# Side-chain swaps in a nanobody against a sponge CARD protein

The site on the CARD domain-containing protein of Amphimedon queenslandica posed a problem of mixed chemistry. Methionine, isoleucine and valine side chains lay among acidic and basic groups, so a binder had to cover nonpolar surface while leaving the nearby charges paired or in contact with water. Binding was never measured, and every structure and outcome here was computed.

Target sequence: MSLSDPVNINRSPPTAPFPPTQNSTFRGDIAHKAMTECTGMIKDYGIDNIHFLVDKLLEHKIISERKKKEITDGYTRQTAGERMDELLHIISSSIKMDGEVFGIFIDILREEGTRVTNALAGKLMEKYKE

Starting nanobody sequence: QVQLQESGGGLVQAGGSLRLSCAASGRTSSLYGMGWFRQAPGKEREFVATIVGRYGNTYYTDSVKGRFTISRDNAKNTVYLQMNSLKPDDTAVYYCAAAEWVLSSASDLDNYDYWGQGTQVTVSS

Folding the sequences together gives this model.
């Protein structure tokens, strides 16, 4: 099946053509809880970095071009905090449906590789493992 | 561009079973998930089931849980809906849908990018 094959830059095949090790698979319910427990840190990061974050989420097909415009183009009268709340809701809902989205989010943070984003990725993983 | 073709619909007595198939063709390598919606006469199209992602996570509307099973055959780019214990209320046109994007909601029609023509399921008496 080609639904998760990386013809797009970020996705692989479906239903276990490579069965993951336990460390390579995220459970959506646990990952969603980890996201919820880190909401403040994620929001603080995202308010100052929302355009970069949205571009990376689009690149990984986690959000559509239409959703990117809705969050970033400002034809609505949302504050930066309200935009980030909407984005975080979308990401967290997607993670609850599919734990692999959590891994992609961690990868986005580590790809940026600053002290702040590495600390956030580490905290998210810490909360996931609790 | 992706084309979706449903098959397997028909007339069946209450309590019976049907298996729907949906074959995807075209640029299928970018698909994230596939699923089924249905529309009864005079009603809005409603979510039935979807299967998404690398590991094939599945989601169902409450009224079909325990009776319907969604599955897929990755080699054939095909998803199936096994429908058991059918009721007259299951009578509808069933539509296959496919998404290129990660879903934030299984039931939101706007998350699905491609649609089939539909196949009629009629459950009698």
């Amino acid at each position: 099946m080609s639904l998760s094959d990386p013809v797009n830059i970020n996705r692989s095949p479906p239903t276990a053509p490579f069965p993951p090790t336990q460390n390579s698979t995220f459970r959506g319910d646990i990952a969603h809880k980890a996201m919820t427990e880190c909401t403040g840190m994620i929001k603080d990061y995202g308010i100052d970095n929302i355009h970069f974050l949205v571009d990376k989420l689009l690149e990984h097909k986690i959000i559509s071009e239409r959703k990117k415009k809705e969050i970033t183009d400002g034809y609505t009268r949302q504050t930066a905090g309200e935009r980030m709340d909407e984005l975080l809701h979308i990401i967290s809902s997607s993670i609850k449906m599919d734990g692999e989205v959590f891994g992609i989010f961690i990868d986005i943070l580590r790809e940026e590789g600053t002290r702040v984003t590495n600390a956030l990725a580490g905290k998210l993983m810490e909360k996931y493992k609790e | 561009q992706v084309q979706l073709q449903e098959s397997g619909g028909g007339l069946v007595q209450a309590g019976g079973s049907l298996r729907l198939s949906c074959a995807a063709s075209g640029r299928t390598s970018s698909l994230y998930g596939m699923g089924w919606f249905r529309q009864a006469p005079g009603k809005e199209r409603e979510f039935v089931a979807t299967i998404v992602g690398r590991y094939g996570n599945t989601y169902y509307t409450d009224s079909v849980k325990g009776r319907f099973t969604i599955s897929r055959d990755n080699a054939k780019n095909t998803v199936y809906l096994q429908m058991n214990s059918l009721k007259p209320d299951d009578t509808a046109v069933y539509y296959c849908a496919a998404a290129e994007w990660v879903l934030s909601s299984a039931s939101d029609l706007d998350n699905y990018d491609y649609w089939g023509q539909g196949t009629q399921v009629t459950v009698s008496s």

Residues were numbered sequentially along each chain, with no antibody numbering scheme. In the starting model, all three binding loops (CDR1 to CDR3) met the target. Tyr32 in CDR1 hydrogen-bonded to target Asp98, CDR2 reached target Met97 and Glu100, and CDR3 lay against target Lys61 to Ser64 and Met97. Each mutant was built from and compared with the best design so far, called the reference.

## 1. Ala99Ser

With Ala99Ser, the binder was predicted to hold the target more firmly, and this mutant became the reference. Neither residue at this CDR3 position made a stable target contact. The pose shifted, but direct contacts did not explain the gain.

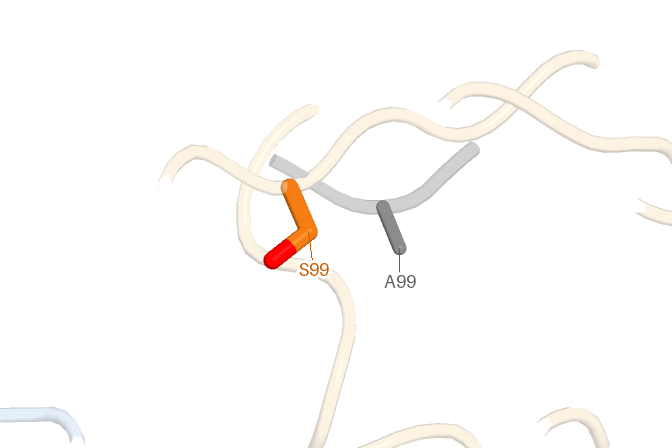
Ala99Ser is shown with the old side chain gray and the new one orange; target residues, blue in close-ups, were too distant to be drawn. These views use one predicted model apiece and draw its polar contacts as dashes; some don't hold up in repeat predictions, and the text doesn't count them.

## 2. Tyr32Asn

Modelled engagement of the target by the Tyr32Asn mutant waned. The CDR1 tyrosine had hydrogen-bonded to target Asp98, whereas the shorter asparagine only grazed it, suggesting that reach mattered. In the shifted pose, binder Tyr59 bonded to the backbone of target Lys96 and binder Ala106 met target Met97, without making up the loss.

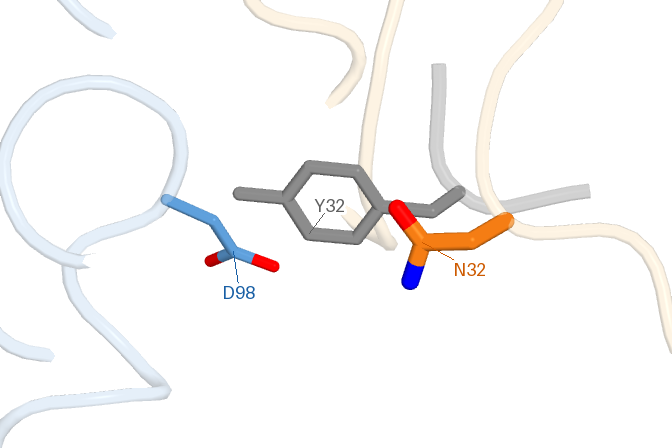
Tyr32Asn is shown with target Asp98.

## 3. Ser30Phe

The Ser30Phe swap compromised predicted affinity. Both side chains at this CDR1 position merely brushed target Lys61, so the ring found no substantial packing. The binder moved and its Ser104 left target Ile90, which may have contributed.

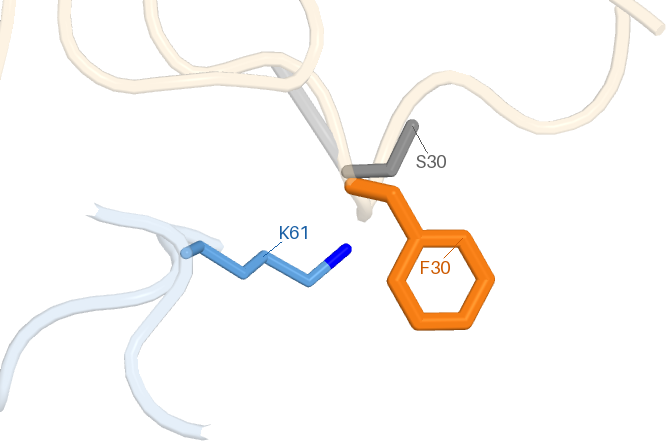
Ser30Phe is shown with target Lys61.

## 4. Tyr32Lys

Tyr32Lys was flagged for a predicted loss of affinity. Lysine might have paired with target Asp98, but it lay against target Lys61 instead, and the tyrosine's hydrogen bond disappeared. The altered pose added packing on target Lys61 and Met97 while giving up contacts with target Ile90, Ser94 and Glu100. A complementary charge was apparently no substitute for a well-placed hydroxyl.

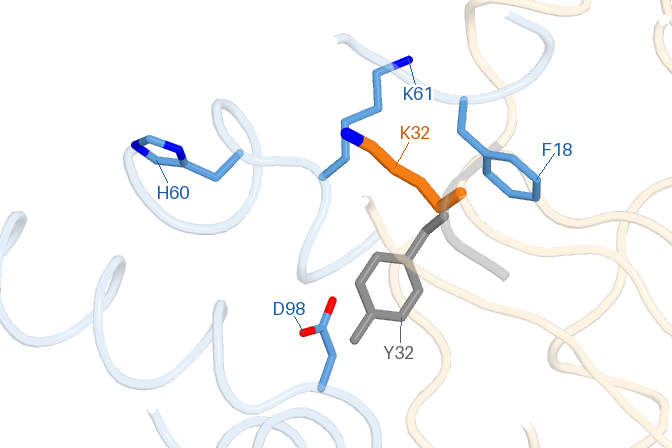
Tyr32Lys is shown with target Phe18, His60, Lys61 and Asp98.

## 5. Glu100Asp

The Glu100Asp mutant was computed to bind about as well as the reference and was not kept. The binder's CDR3 glutamate had formed a salt bridge with target Lys61, which aspartate, one methylene shorter, scarcely reached in the new pose. The bridge therefore seemed to contribute little.

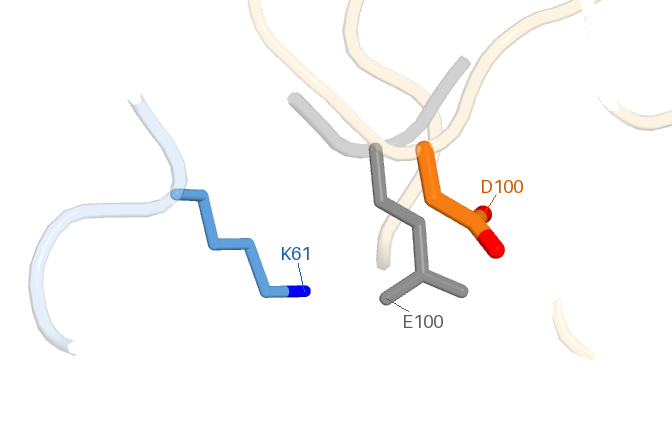
Binder Glu100Asp is shown with target Lys61.

## 6. Leu103Arg

With Leu103Arg, the binder was predicted to hold the target far less firmly. The CDR3 leucine had rested on target Met97 and made a backbone hydrogen bond to target Ser94. The mutant could not be placed reliably, but a long, charged side chain was plausibly a poor partner for methionine.

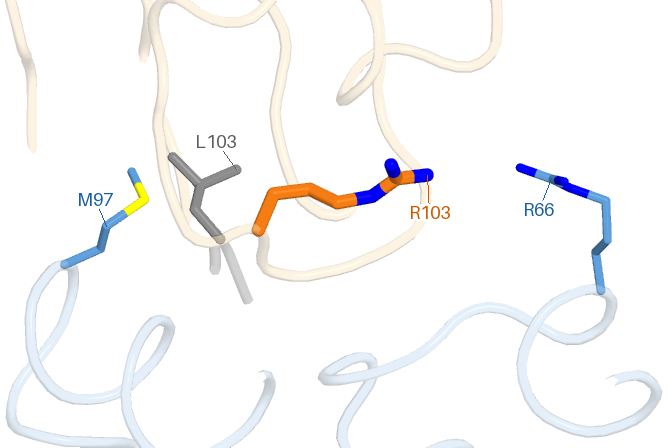
Leu103Arg is shown with target Arg66 and Met97.

## 7. Gly53Asp

Predicted engagement by the Gly53Asp mutant fell sharply. The CDR2 glycine had been in marginal contact with target Asp98, and the mutant gave no dependable pose. Glycine takes little room and permits unusual backbone angles, so crowding or loop strain was a possible cause.

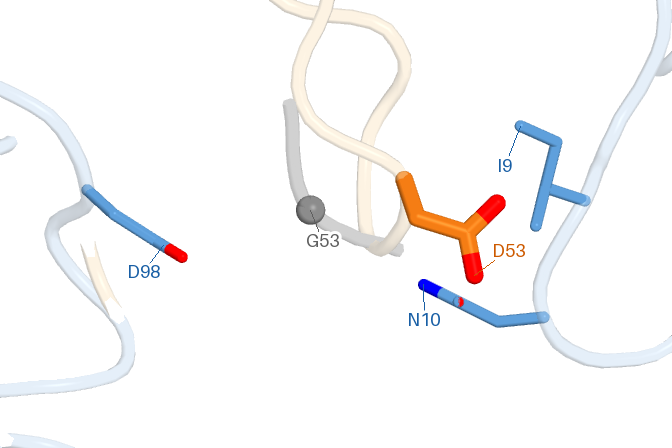
Gly53Asp is laid onto the earlier design's pose, with target Ile9, Asn10 and Asp98.

## 8. Arg54Trp

The Arg54Trp swap severely compromised computed affinity. The CDR2 arginine had formed a salt bridge with target Glu100, which a neutral indole could not reproduce. Because the mutant's placement was uncertain, the loss of charge could not be separated from the cost of fitting a bulky ring.

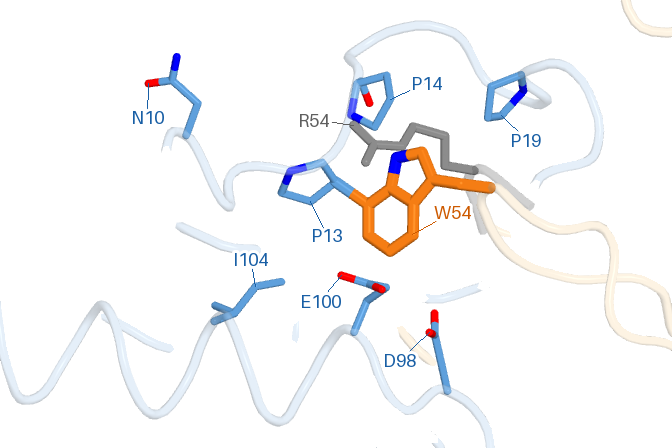
Arg54Trp is shown with target residues including Pro13, Pro14, Pro19, Asp98 and Glu100.

## 9. Leu103Phe

Leu103Phe was flagged for a large predicted loss of affinity. Leucine had contacted target Met97 and Ser94, whereas phenylalanine yielded no trustworthy arrangement of the complex. Hydrophobicity alone thus appeared insufficient, and the broad, rigid ring may have fitted poorly beside the methionine.

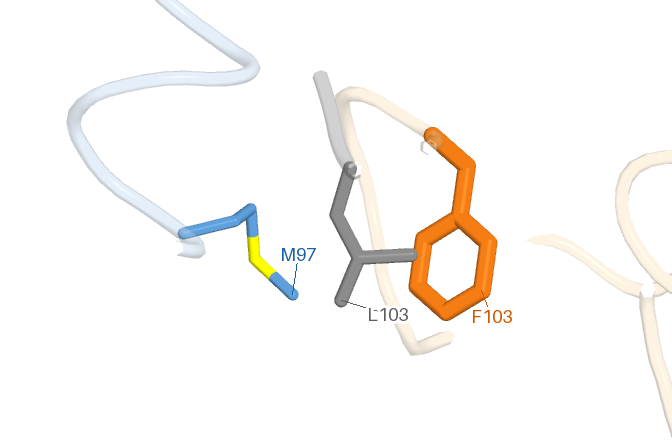
Leu103Phe is shown with target Met97.

## 10. Gly53Glu

The Gly53Glu mutant was expected to bind far worse. Glycine had sat at the edge of target Asp98, and glutamate, like aspartate, left the pose unresolved. Lengthening the acid brought no rescue, consistent with a need for space or backbone freedom, although charge repulsion could have added to the penalty.

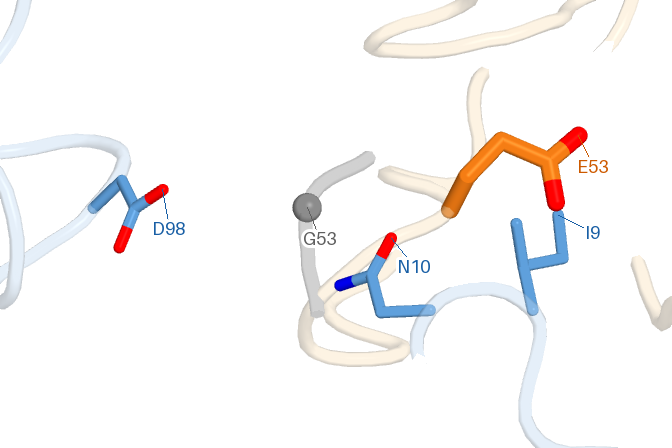
Gly53Glu is laid onto the earlier design's pose, with target Ile9, Asn10 and Asp98.

## 11. Trp101His

With Trp101His, the modelled binder held the target more firmly, and the swap joined Ala99Ser in the reference. The CDR3 tryptophan had covered target Lys61, Ile63 and Ser64, of which histidine kept Lys61 and Ser64. The pose shifted, and binder Leu103 lost its backbone hydrogen bond to target Ser94. A smaller, more polar ring may have suited its two polar neighbours, but the contacts alone did not account for the gain.

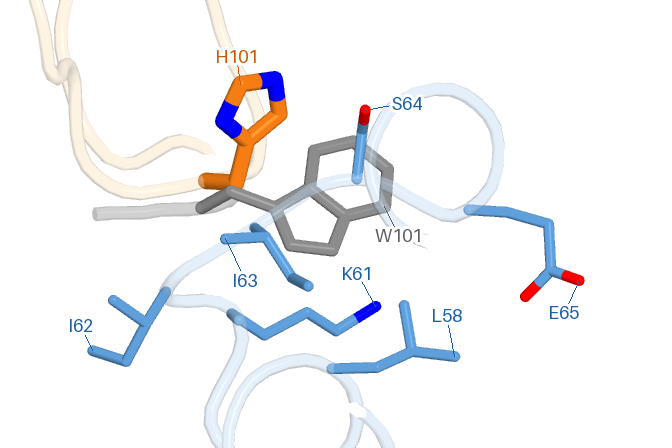
Trp101His is shown with target Leu58 and Lys61 through Glu65.

## 12. Ser104Asn

Computed engagement by the Ser104Asn mutant persisted essentially unchanged, and the reference kept serine. Both small polar residues at this CDR3 position lay against target Ile90. A shift in pose restored the salt bridge from binder Arg54 to target Glu100, with no evident net benefit.

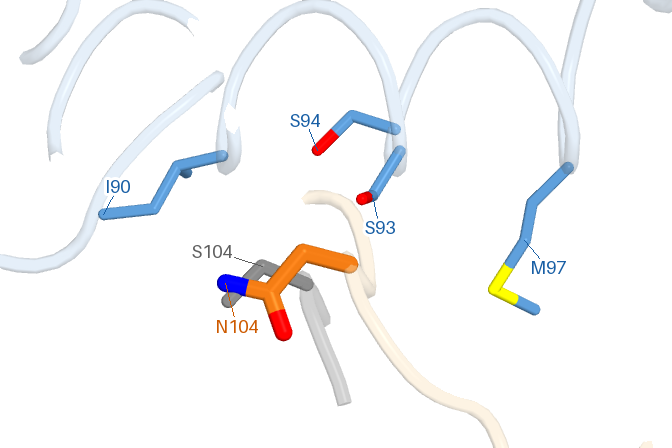
Ser104Asn is shown with target Ile90, Ser93, Ser94 and Met97.

## 13. Leu103Ile

The Leu103Ile swap boosted predicted affinity and was carried into the reference. Both isomers packed against target Met97, although the pose moved. Isoleucine retains leucine's size and aliphatic character but branches closer to the backbone. Together with the arginine and phenylalanine results, this suggested a nonpolar contact that was sensitive to shape.

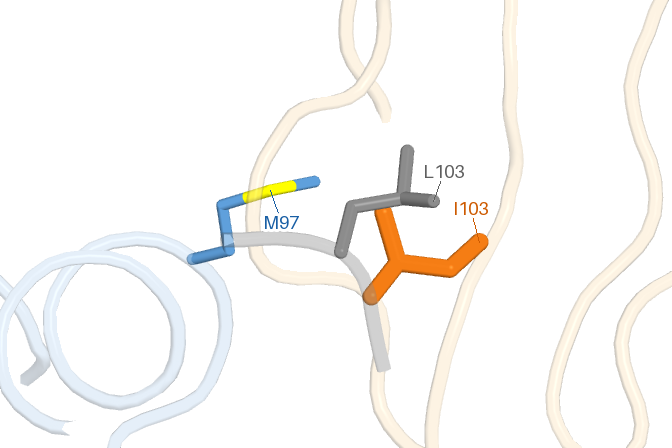
Leu103Ile is shown with target Met97.

## 14. Gly53Arg

Gly53Arg was flagged for a steep drop in predicted affinity. Arginine did not pair with target Asp98, which glycine had lightly touched, and it found no other lasting partner. The displaced binder gained packing of His101 on target Ile63 and Ser104 on target Ser94. Since both charges had now fared badly, repulsion alone could not explain the preference for glycine.

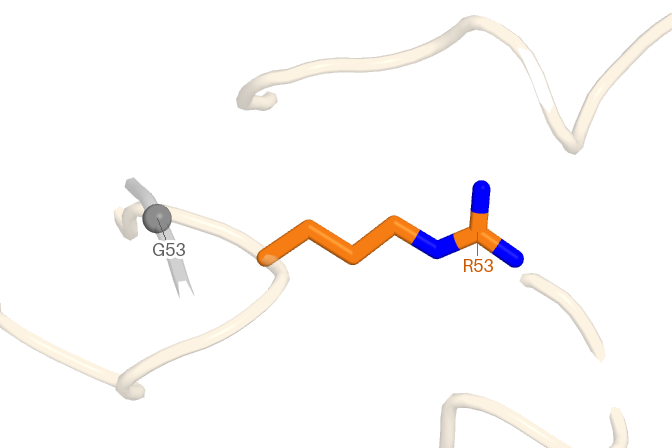
Gly53Arg is shown with the old binder laid onto the new pose and no target residue near enough to draw.

## 15. Gly53Pro

The Gly53Pro mutant bound far worse in the prediction. Glycine's slight contact with target Asp98 gave way to a slight one with target Thr21. Binder Thr28 now met target Thr15 and Ala16, and binder Met34 met target Phe18, indicating a different seating. Proline's ring adds bulk and restricts the backbone, either of which could have disturbed CDR2.

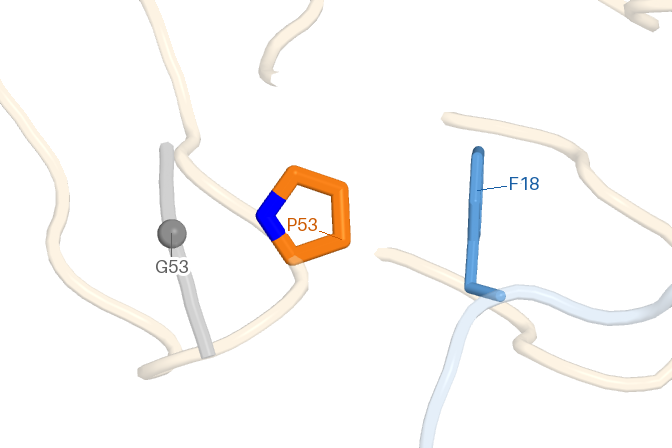
Gly53Pro is shown with target Phe18 and the old binder laid onto the new pose.

## 16. Val52Ile/Glu100Asp

With Val52Ile/Glu100Asp, the binder was predicted to hold the target more firmly, and both swaps were kept. In CDR2, isoleucine packed against target Met97, which the smaller valine had only skimmed. In CDR3, both acids made minimal contact with target Lys61. Binder Val102 traded packing on target Ser94 for Lys61, and binder Ile103 gained a backbone hydrogen bond to target Ser94.

Fuller coverage of the methionine was a plausible explanation. However, Val52Ile was never tested alone, and Glu100Asp had been tested alone only in an earlier reference, so the gain belonged to the pair.

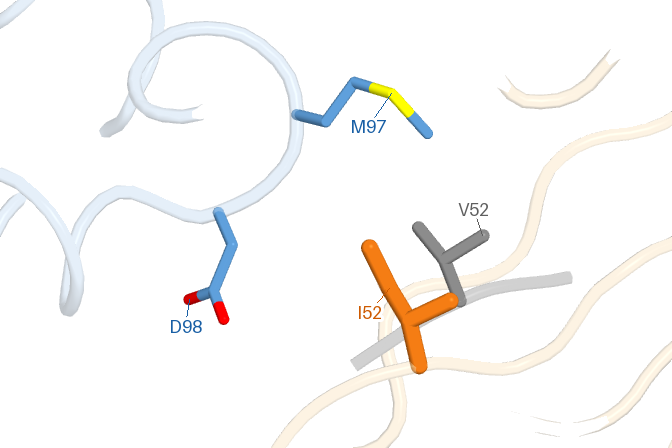
Val52Ile is shown with target Met97 and Asp98.

## The resulting design and the target's preferences

The best design was Val52Ile/Ala99Ser/Glu100Asp/Trp101His/Leu103Ile. It was predicted to bind far better than the starting nanobody, and its interface was modelled with confidence.

Final sequence: QVQLQESGGGLVQAGGSLRLSCAASGRTSSLYGMGWFRQAPGKEREFVATIIGRYGNTYYTDSVKGRFTISRDNAKNTVYLQMNSLKPDDTAVYYCAASDHVISSASDLDNYDYWGQGTQVTVSS

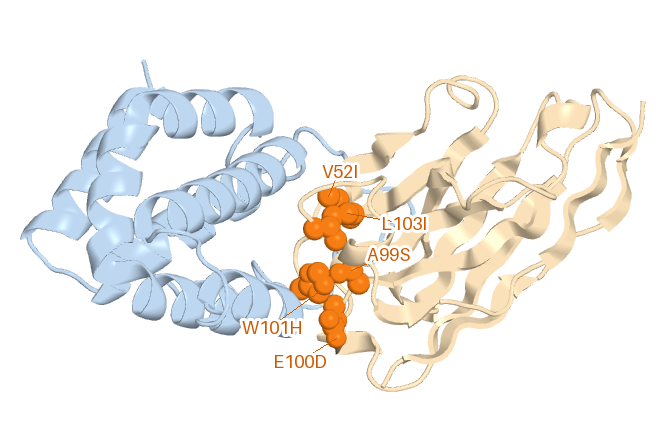
The whole final complex is shown with the target pale blue, the binder pale orange and the side chains that differ from the start as orange spheres.

Target Met97 was the hub of this interface. Binder Ile52, Tyr59 and Ile103 packed against it, while binder Asn57 and Tyr59 hydrogen-bonded to its backbone. Binder Val102 paired backbone to backbone with target Lys61 and covered target Ile62 and Val101. Binder Tyr55 lay against target Asn23, Ser24 and Glu100, and binder Asp110 and Asp113 engaged target Arg66. Of these binder positions, only 52 and 103 were varied, so the importance of the others was inferred from the structure.

The predictions favored branched aliphatic side chains around target Met97, with isoleucine at binder position 103 and, less certainly, 52. Elsewhere on the binder, they favored tyrosine at 32 to reach target Asp98, histidine over tryptophan at 101, serine over alanine at 99, and glycine at 53. Conservative swaps at 100 and 104 were tolerated. They weighed against phenylalanine at 30 and asparagine or lysine at 32, and most heavily against arginine or phenylalanine at 103, tryptophan in place of Arg54, and every replacement tried for Gly53.